Engineer: Our target is a DUF192 domain-containing protein, with this sequence: MTVEVVNTRSAAMLSDRCKLATSIPARSVGLLNRSSLEEGEGLLIRPCSSVHSFFMRFPIDVLFLDKESRVLKMYTPLKQWRASSIVRGAKQTLELPAGTVARTGTQVGDVLHFHS

The starting design is a 73-residue minibinder: QLDLDEFNRKVDELGKGYKSDSDELMEARFELLKDFLDENADEDDEESQWLRSVYEQLKAEIEAAKAARAAKQ

A model of the two together, with the target as the first chain:
């Protein structure tokens, strides 16, 4: 199942094919078997409050969201071989192609909306 | 409580001295992670325990990659 992801402040589309992952271990990224992430793709990991990219083959944009999908912290991009601390208040993490945040003007504090 | 922003800065600096995707860079990053854990990790801290588990998984992946290359030769 995929959903669309829209920034409620700007109306910009962050992803038109975002997948939900609920079986990924805490502090993980869900992209370990991938060589790339295509424009429009996304992965929402729930629950999730930290990530690392030690096994990643490409950089990504990472947004930490609270339970109301407000952006708490971002890495734009999270380069390979990096790790985030646990982000206080984060309940889910959105992973997007590198450059998506810059292209859409998404900022900390923005609220995202997920459409089935 | 680990300062992972500091770790990431150290990884950034380290990368400037190596060819991208080289075995030498991979080994240097692995040693940096090991040293960072040795200097900063607290065995009672959940974040430290988690990062040590990542270290062990990375060690296994590096050894598997070396074995795969050796088998192709």
């Amino acid at each position: 199942m995929t959903v669309e992801v829209v920034n409620t402040r700007s109306a910009a589309m962050l992803s038109d094919r975002c997948k939900l992952a609920t079986s990924i271990p805490a502090r993980s990224v869900g992209l370990l078997n991938r060589s790339s992430l295509e424009e429009g793709e996304g992965l929402l990991i729930r629950p999730c409050s930290s990530v690392h990219s030690f096994f990643m083959r490409f950089p990504i944009d990472v947004l930490f969201l609270d339970k109301e999908s407000r952006v708490l912290k971002m890495y734009t991009p999270l380069k390979q071989w990096r790790a985030s601390s646990i982000v206080r208040g984060a309940k889910q993490t959105l992973e997007l192609p590198a450059g998506t945040v810059a292209r859409t003007g998404t900022q900390v504090g923005d609220v995202l909306h997920f459409h089935s | 409580q680990l300062d992972l922003d500091e770790f990431n800065r150290k990884v950034d600096e380290l990368g400037k001295g190596y060819k991208s995707d080289s075995d030498e860079l991979m080994e240097a990053r692995f040693e940096l992670l090991k040293d960072f854990l040795d200097e900063n990790a607290d065995e009672d801290d959940e974040e430290s325990q988690w990062l040590r588990s990542v270290y062990e998984q990375l060690k296994a992946e590096i050894e598997a990659a070396k074995a795969a290359r050796a088998a192709k030769q």

How does it sit?

Analyst: Every structure and binding effect here is computed rather than measured. Residues are the binder's unless we call them the target's. On helix 1, L4, N8, V11 and D12 lie along target loop residues R82 to S84, while F7 meets target F54. R29 on helix 2 rests on target W81. On helix 3, W50 meets target R27 and H52, and L51, V54, Q57, L58 and E61 cover an aromatic patch formed by target F54, F55 and W81.

Engineer: That is our first parent, and the opening round is E46D/L58P. E46 has no steady contact, while L58 touches all three of those aromatics. True or false: the binder no longer binds as well.

Analyst: True, it is predicted to bind far less well. No reliable pose emerges. Proline probably disrupts helix 3 where it faces the patch.

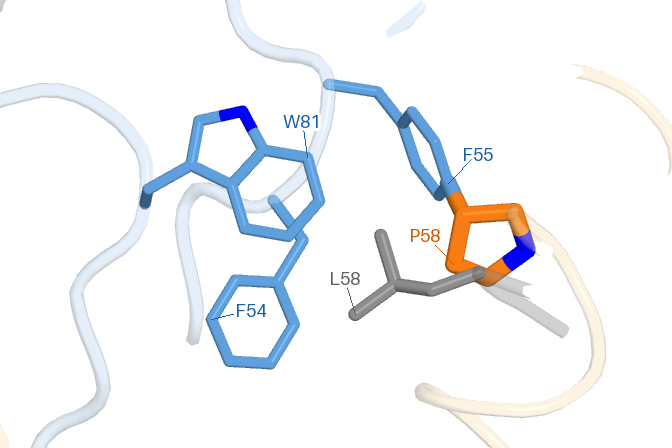
L58P beside target F54, F55 and W81, with the old side chain gray, the new one orange and target residues blue. In every panel, a dashed line is a polar contact in that particular model; the description keeps to bonds found in a majority of the models.

Engineer: R29 touches target W81 but lies near the like charge of target R82. Does R29A/L58Q cost us any binding?

Analyst: Yes, much of the predicted binding is lost, with no clear placement. Glutamine may be too polar for the aromatics that leucine covered, though R29A could contribute.

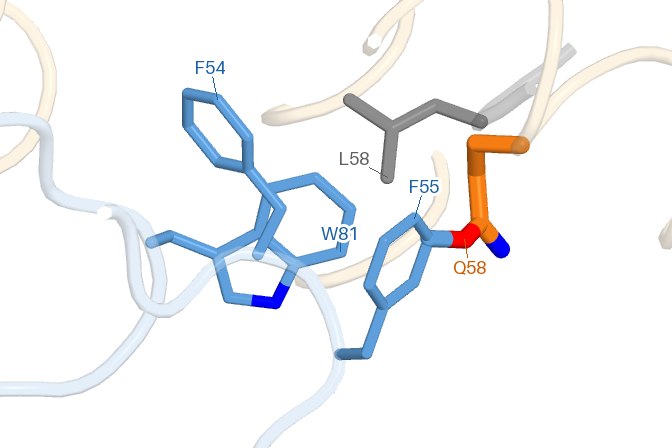
L58Q beside target F54, F55 and W81.

Engineer: L2, in a loop, only grazes target S85. Does L2M/L58F, which also changes the leucine on the patch, reduce binding?

Analyst: Yes, predicted binding falls sharply, and the pose is uncertain. Phenylalanine is hydrophobic, but its ring may be too bulky here.

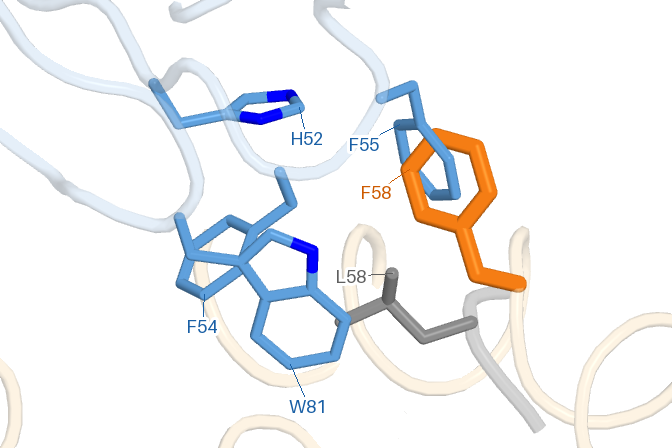
L58F, laid onto the parent's pose, with target H52, F54, F55 and W81.

Engineer: F7 and L58 both lean on target F54. Is binding impaired by F7K/L58H?

Analyst: Yes, severely in the prediction, which finds no dependable pose. A charge and a polar ring are probably poor replacements for hydrophobic packing.

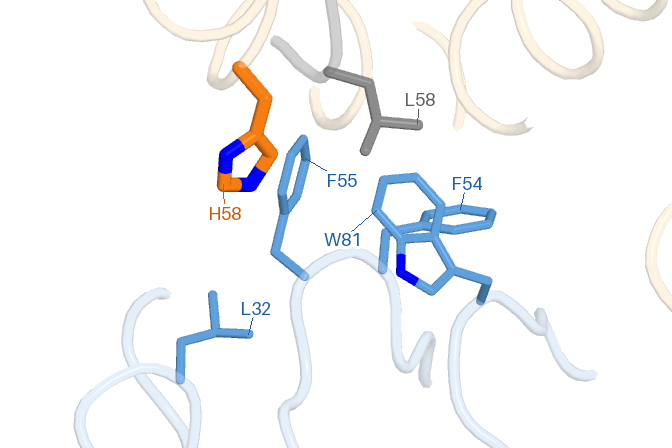
L58H with target L32, F54, F55 and W81.

Engineer: Should we consider L2E/L58Y/E61V a downgrade? Besides the marginal L2 and the patch contact L58, it replaces E61, which lies against target F55.

Analyst: Yes, a large predicted downgrade, without a settled pose. Another ring at 58 suggests crowding, but the three substitutions cannot be separated.

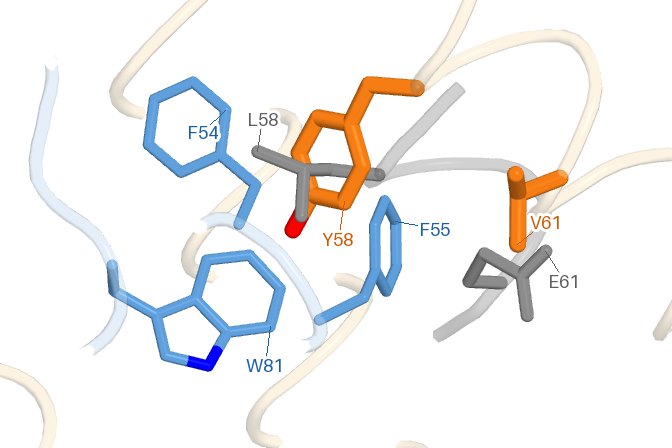
L58Y and E61V with target F54, F55 and W81.

Engineer: N8 touches target R82 and hydrogen-bonds to the backbone of target A83. E47, on helix 3, just brushes target R27, S85 and I86. True or false: N8D/E47R binds less well.

Analyst: True, far less well as modelled, and its placement is unresolved. Aspartate lacks asparagine's hydrogen-bond donor, which that backbone may need, and R47 might repel target R27.

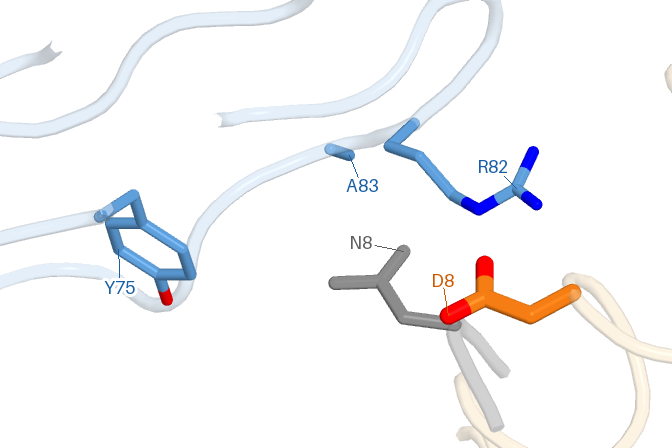
N8D with target Y75, R82 and A83.

Engineer: D12 forms a salt bridge with target R82. Does D12E/E47N, which also replaces the loosely engaged E47, cost us anything?

Analyst: No, it gains a great deal of predicted binding and becomes the parent. E12 bridges to both target K79 and R82, while N47 lies against target S85 and hydrogen-bonds to the backbone of target I86. L4 gains target S85 and W50 gains target S50 and V51, though L51 leaves target F54. Longer reach at 12 and a compact amide at 47 could each help.

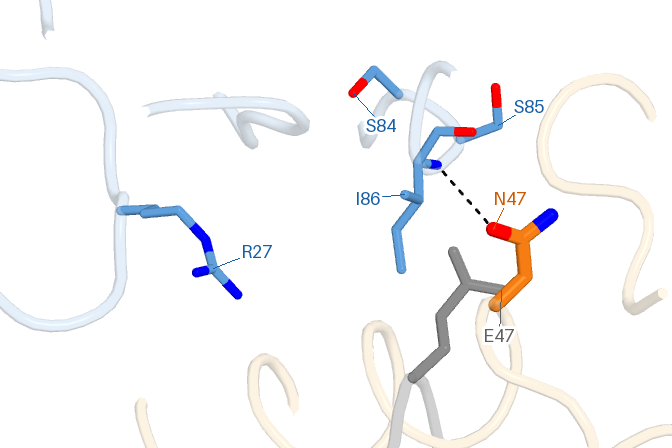
E47N with target R27, S84, S85 and I86.

Engineer: Neither D21, in a loop, nor A65, on helix 3, has a steady contact. Does D21N/A65L reduce binding?

Analyst: Yes, the computed reduction is large. Neither new residue engages the target. N47 gains a hydrogen bond to target R27 and some new packing appears, but L4 and N47 lose target S85, and L33 loses target F54. These shifts don't clearly explain the drop.

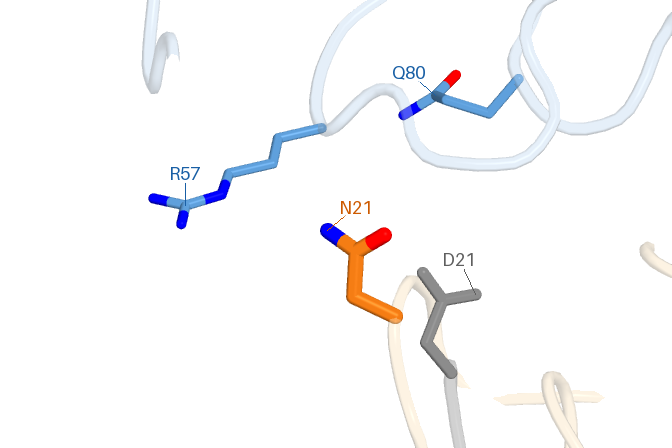
D21N with target R57 and Q80.

Engineer: In this parent, L33 on helix 2 touches target F54, while E46 touches target I86 and pairs with target R88. Is binding impaired by L33K/E46D?

Analyst: Yes, it is predicted to be badly impaired, with no trustworthy pose. Lysine probably brings charge into hydrophobic packing, and the shorter aspartate may reach its partners less easily.

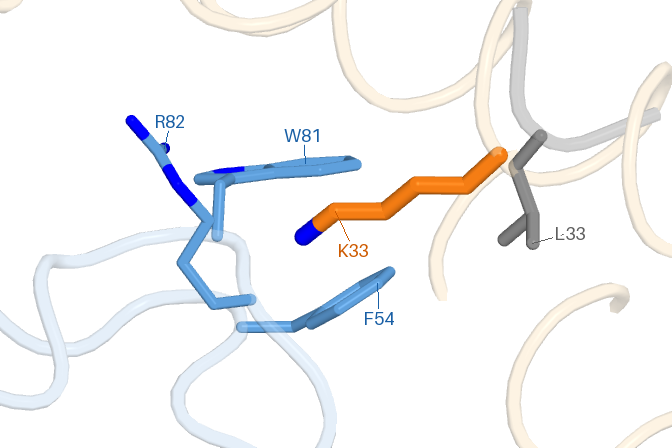
L33K, laid onto the parent's pose, with target F54, W81 and R82.

Engineer: R29 still rests on target W81. W50 contacts target R27, S50, V51, H52 and I86, and hydrogen-bonds to the backbone of target S84. Is R29F/W50Q a downgrade?

Analyst: Yes, a steep one in the prediction, leaving the pose undetermined. Glutamine likely cannot fill the space of tryptophan's broad ring, although R29F may share the blame.

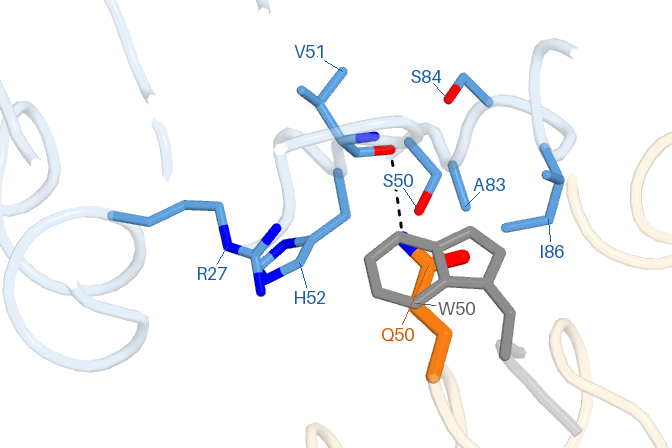
W50Q with target R27, S50, V51, H52, S84 and I86.

Engineer: W50Y/E61V changes that same tryptophan and the glutamate on target F55. True or false: it no longer binds as well as the parent.

Analyst: True, modelled binding is far weaker. Y50 touches target S50 and hydrogen-bonds to the backbone of target V51 and H52, but lacks the links to target R27, S84 and I86. V61 keeps target F55. L33 loses target F54, and Q57 loses its hydrogen bond to target H52. The smaller ring seems unable to span both target loops.

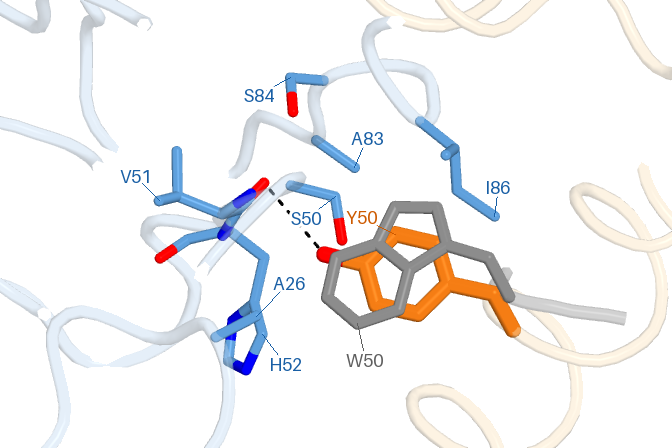
W50Y with target S50, V51, H52, S84 and I86.

Engineer: Does E46S/L58N cost us binding? It replaces the partner of target R88 and the leucine on the aromatic patch.

Analyst: Yes, the expected loss is heavy, and no convincing pose remains. A polar amide probably suits the patch poorly, and serine cannot form the salt bridge.

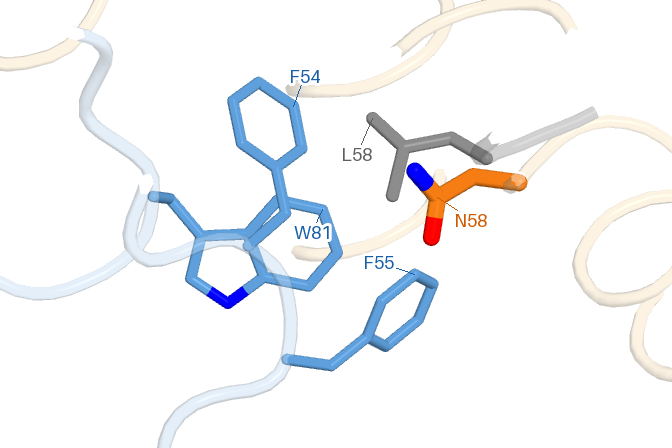
L58N beside target F54, F55 and W81.

Engineer: F7 sits against target F54, and F30 on helix 2 skims target W81. Does F7S/F30R reduce binding?

Analyst: Yes, greatly, by prediction. The binder adopts a different pose, and neither new residue holds a contact. The phenylalanines may support both the interface and the binder's own packing.

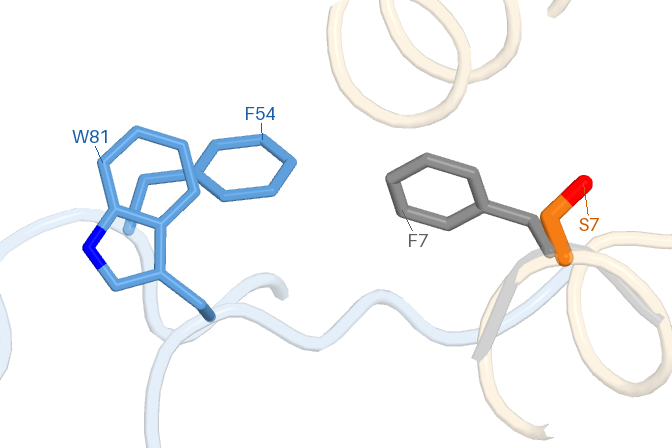
F7S with target F54 and W81.

Engineer: L4 touches target S84 and S85, R29 touches target W81 near target R82, and V54 touches target H52 and F54. Is binding impaired by L4I/R29N/V54A?

Analyst: Not at all; predicted binding is enhanced, and this becomes the parent. I4 lies on target A83 and S84, and N29 and A54 keep their predecessors' packing partners, though W50 loses target R27. Relieving repulsion with target R82 is a plausible reason, but no substitution is isolated.

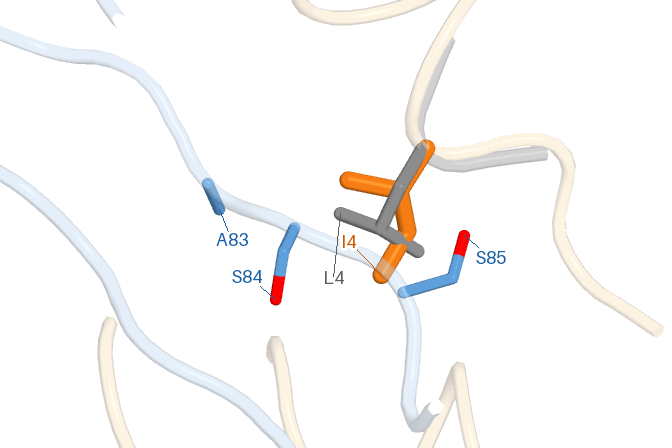
L4I with target A83, S84 and S85.

Engineer: D21 has no steady partner, and L58 still meets target F54, F55 and W81. Should D21N/L58A count as a downgrade?

Analyst: No, it is a predicted upgrade and the new parent. A58 touches only target F55, while N21 rests on target R57 and hydrogen-bonds to its backbone. V11 gains target W81, M26 on helix 2 gains target F55, and W50 regains target R27. Small, helix-friendly alanine may let the binder settle closer. D21N made no such contact alongside A65L, so its value seems to depend on context.

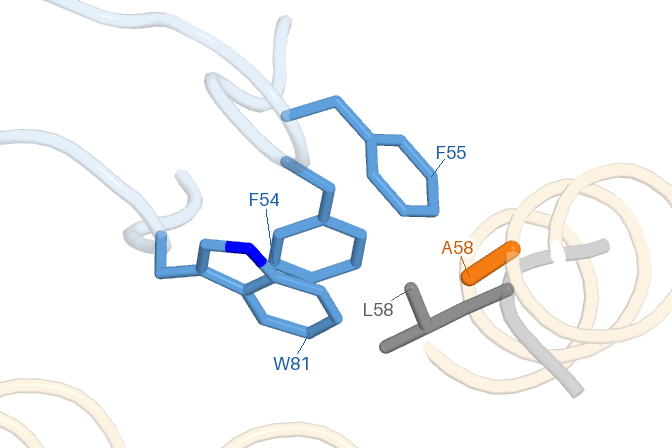
L58A beside target F54, F55 and W81.

Engineer: V11 touches target W81 and R82, E12 bridges target K79 and R82, and E46 now hardly reaches target I86. True or false: V11M/E12D/E46D binds less well.

Analyst: False; it is predicted to bind about as well, and the parent stays. M11 keeps only target R82, which F7 now also touches. D12 holds both salt bridges and D46 remains marginal. Either acid apparently serves at 12, hinting that E47N mattered more in the earlier gain.

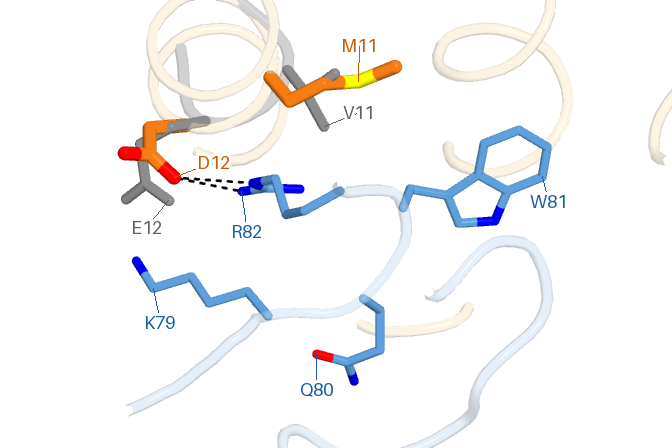
E12D and V11M with target K79, Q80, W81 and R82.

Engineer: I4 lies on target A83 and S84, and N8 retains its bond to the target A83 backbone. Does I4T/N8L cost us anything?

Analyst: Yes, a great deal of computed binding, with no reliable placement. Leucine's side chain cannot make that hydrogen bond, and threonine offers less hydrophobic surface. Either could matter.

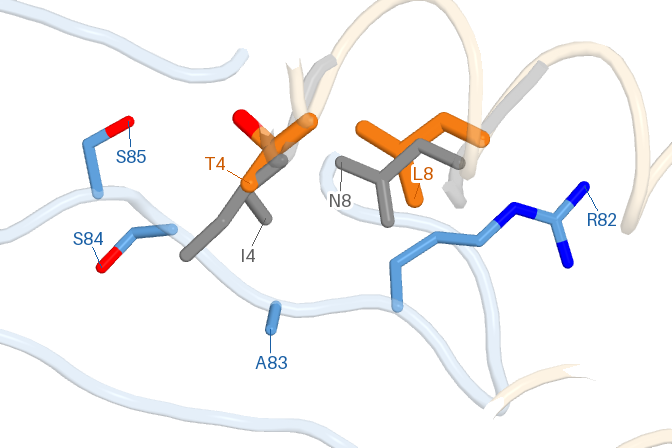
N8L and I4T, laid onto the parent's pose, with target R82, A83, S84 and S85.

Engineer: Does N8D/A58E reduce binding? It changes that same asparagine and the alanine on target F55.

Analyst: Yes, drastically as modelled, and the pose is unclear. Likely causes are the missing donor at 8 and a charge pressed against the aromatic patch.

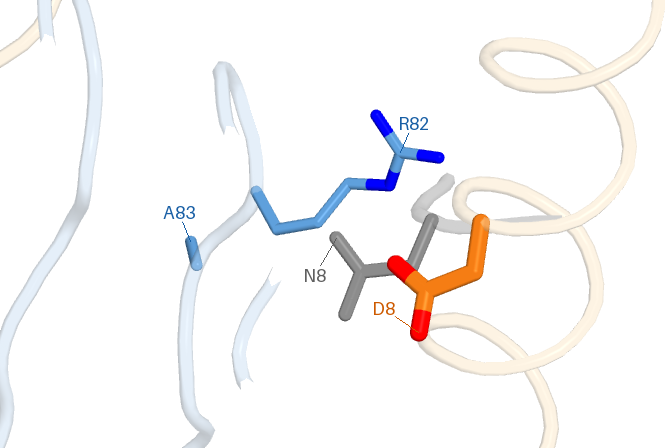
N8D, laid onto the parent's pose, with target R82 and A83.

Engineer: V11 and F30 both contact target W81 in this parent. Is binding impaired by V11A/F30Y?

Analyst: Yes, predicted binding is impaired. Y30 keeps target W81, but A11 reaches only target R82. Thinner packing around that tryptophan may be responsible, or the added hydroxyl may be unwelcome.

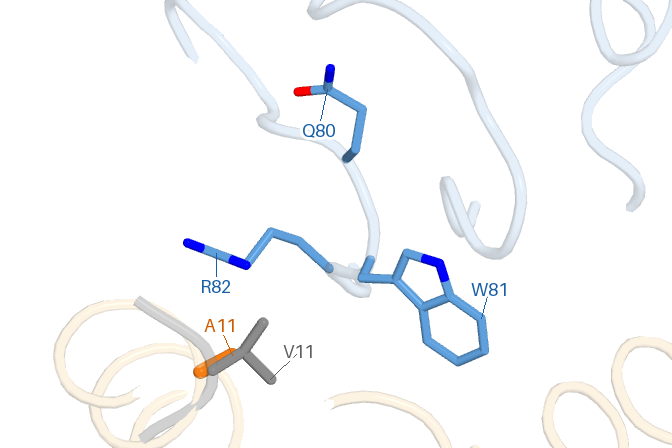
V11A with target Q80, W81 and R82.

Engineer: Which design comes out best overall?

Analyst: The one carrying L4I/D12E/D21N/R29N/E47N/V54A/L58A, predicted to bind far better than the start, with a confidently modelled interface. Its sequence is: QLDIDEFNRKVEELGKGYKSNSDELMEANFELLKDFLDENADEDDENSQWLRSAYEQAKAEIEAAKAARAAKQ

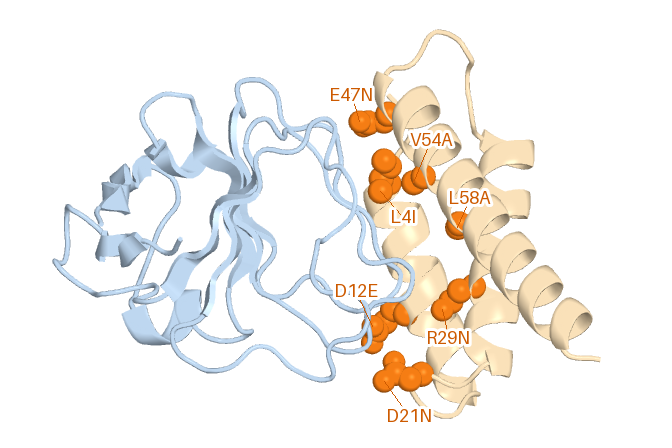
The final complex, with the target pale blue, the binder pale orange and side chains that differ from the start as orange spheres.

Engineer: What does this target want from a binder?

Analyst: Substitutions came in groups, so individual preferences are inferences. The predictions favor hydrophobic cover for target F54, F55 and W81, supplied by F7, V11, M26, F30, L33 and I62, with small nonpolar residues at 54 and 58. They favor tryptophan at 50, spanning the loops around target H52 and I86, and asparagines at 8, 21 and 47, hydrogen-bonding to the backbone of target A83, R57 and I86 respectively. Near target K79 and R82, they favor an acid at 12 and a neutral residue at 29. They argue against proline, rings, and polar or charged side chains at 58, against charged or polar replacements at 7, 30 and 33, and against giving up N8 or W50.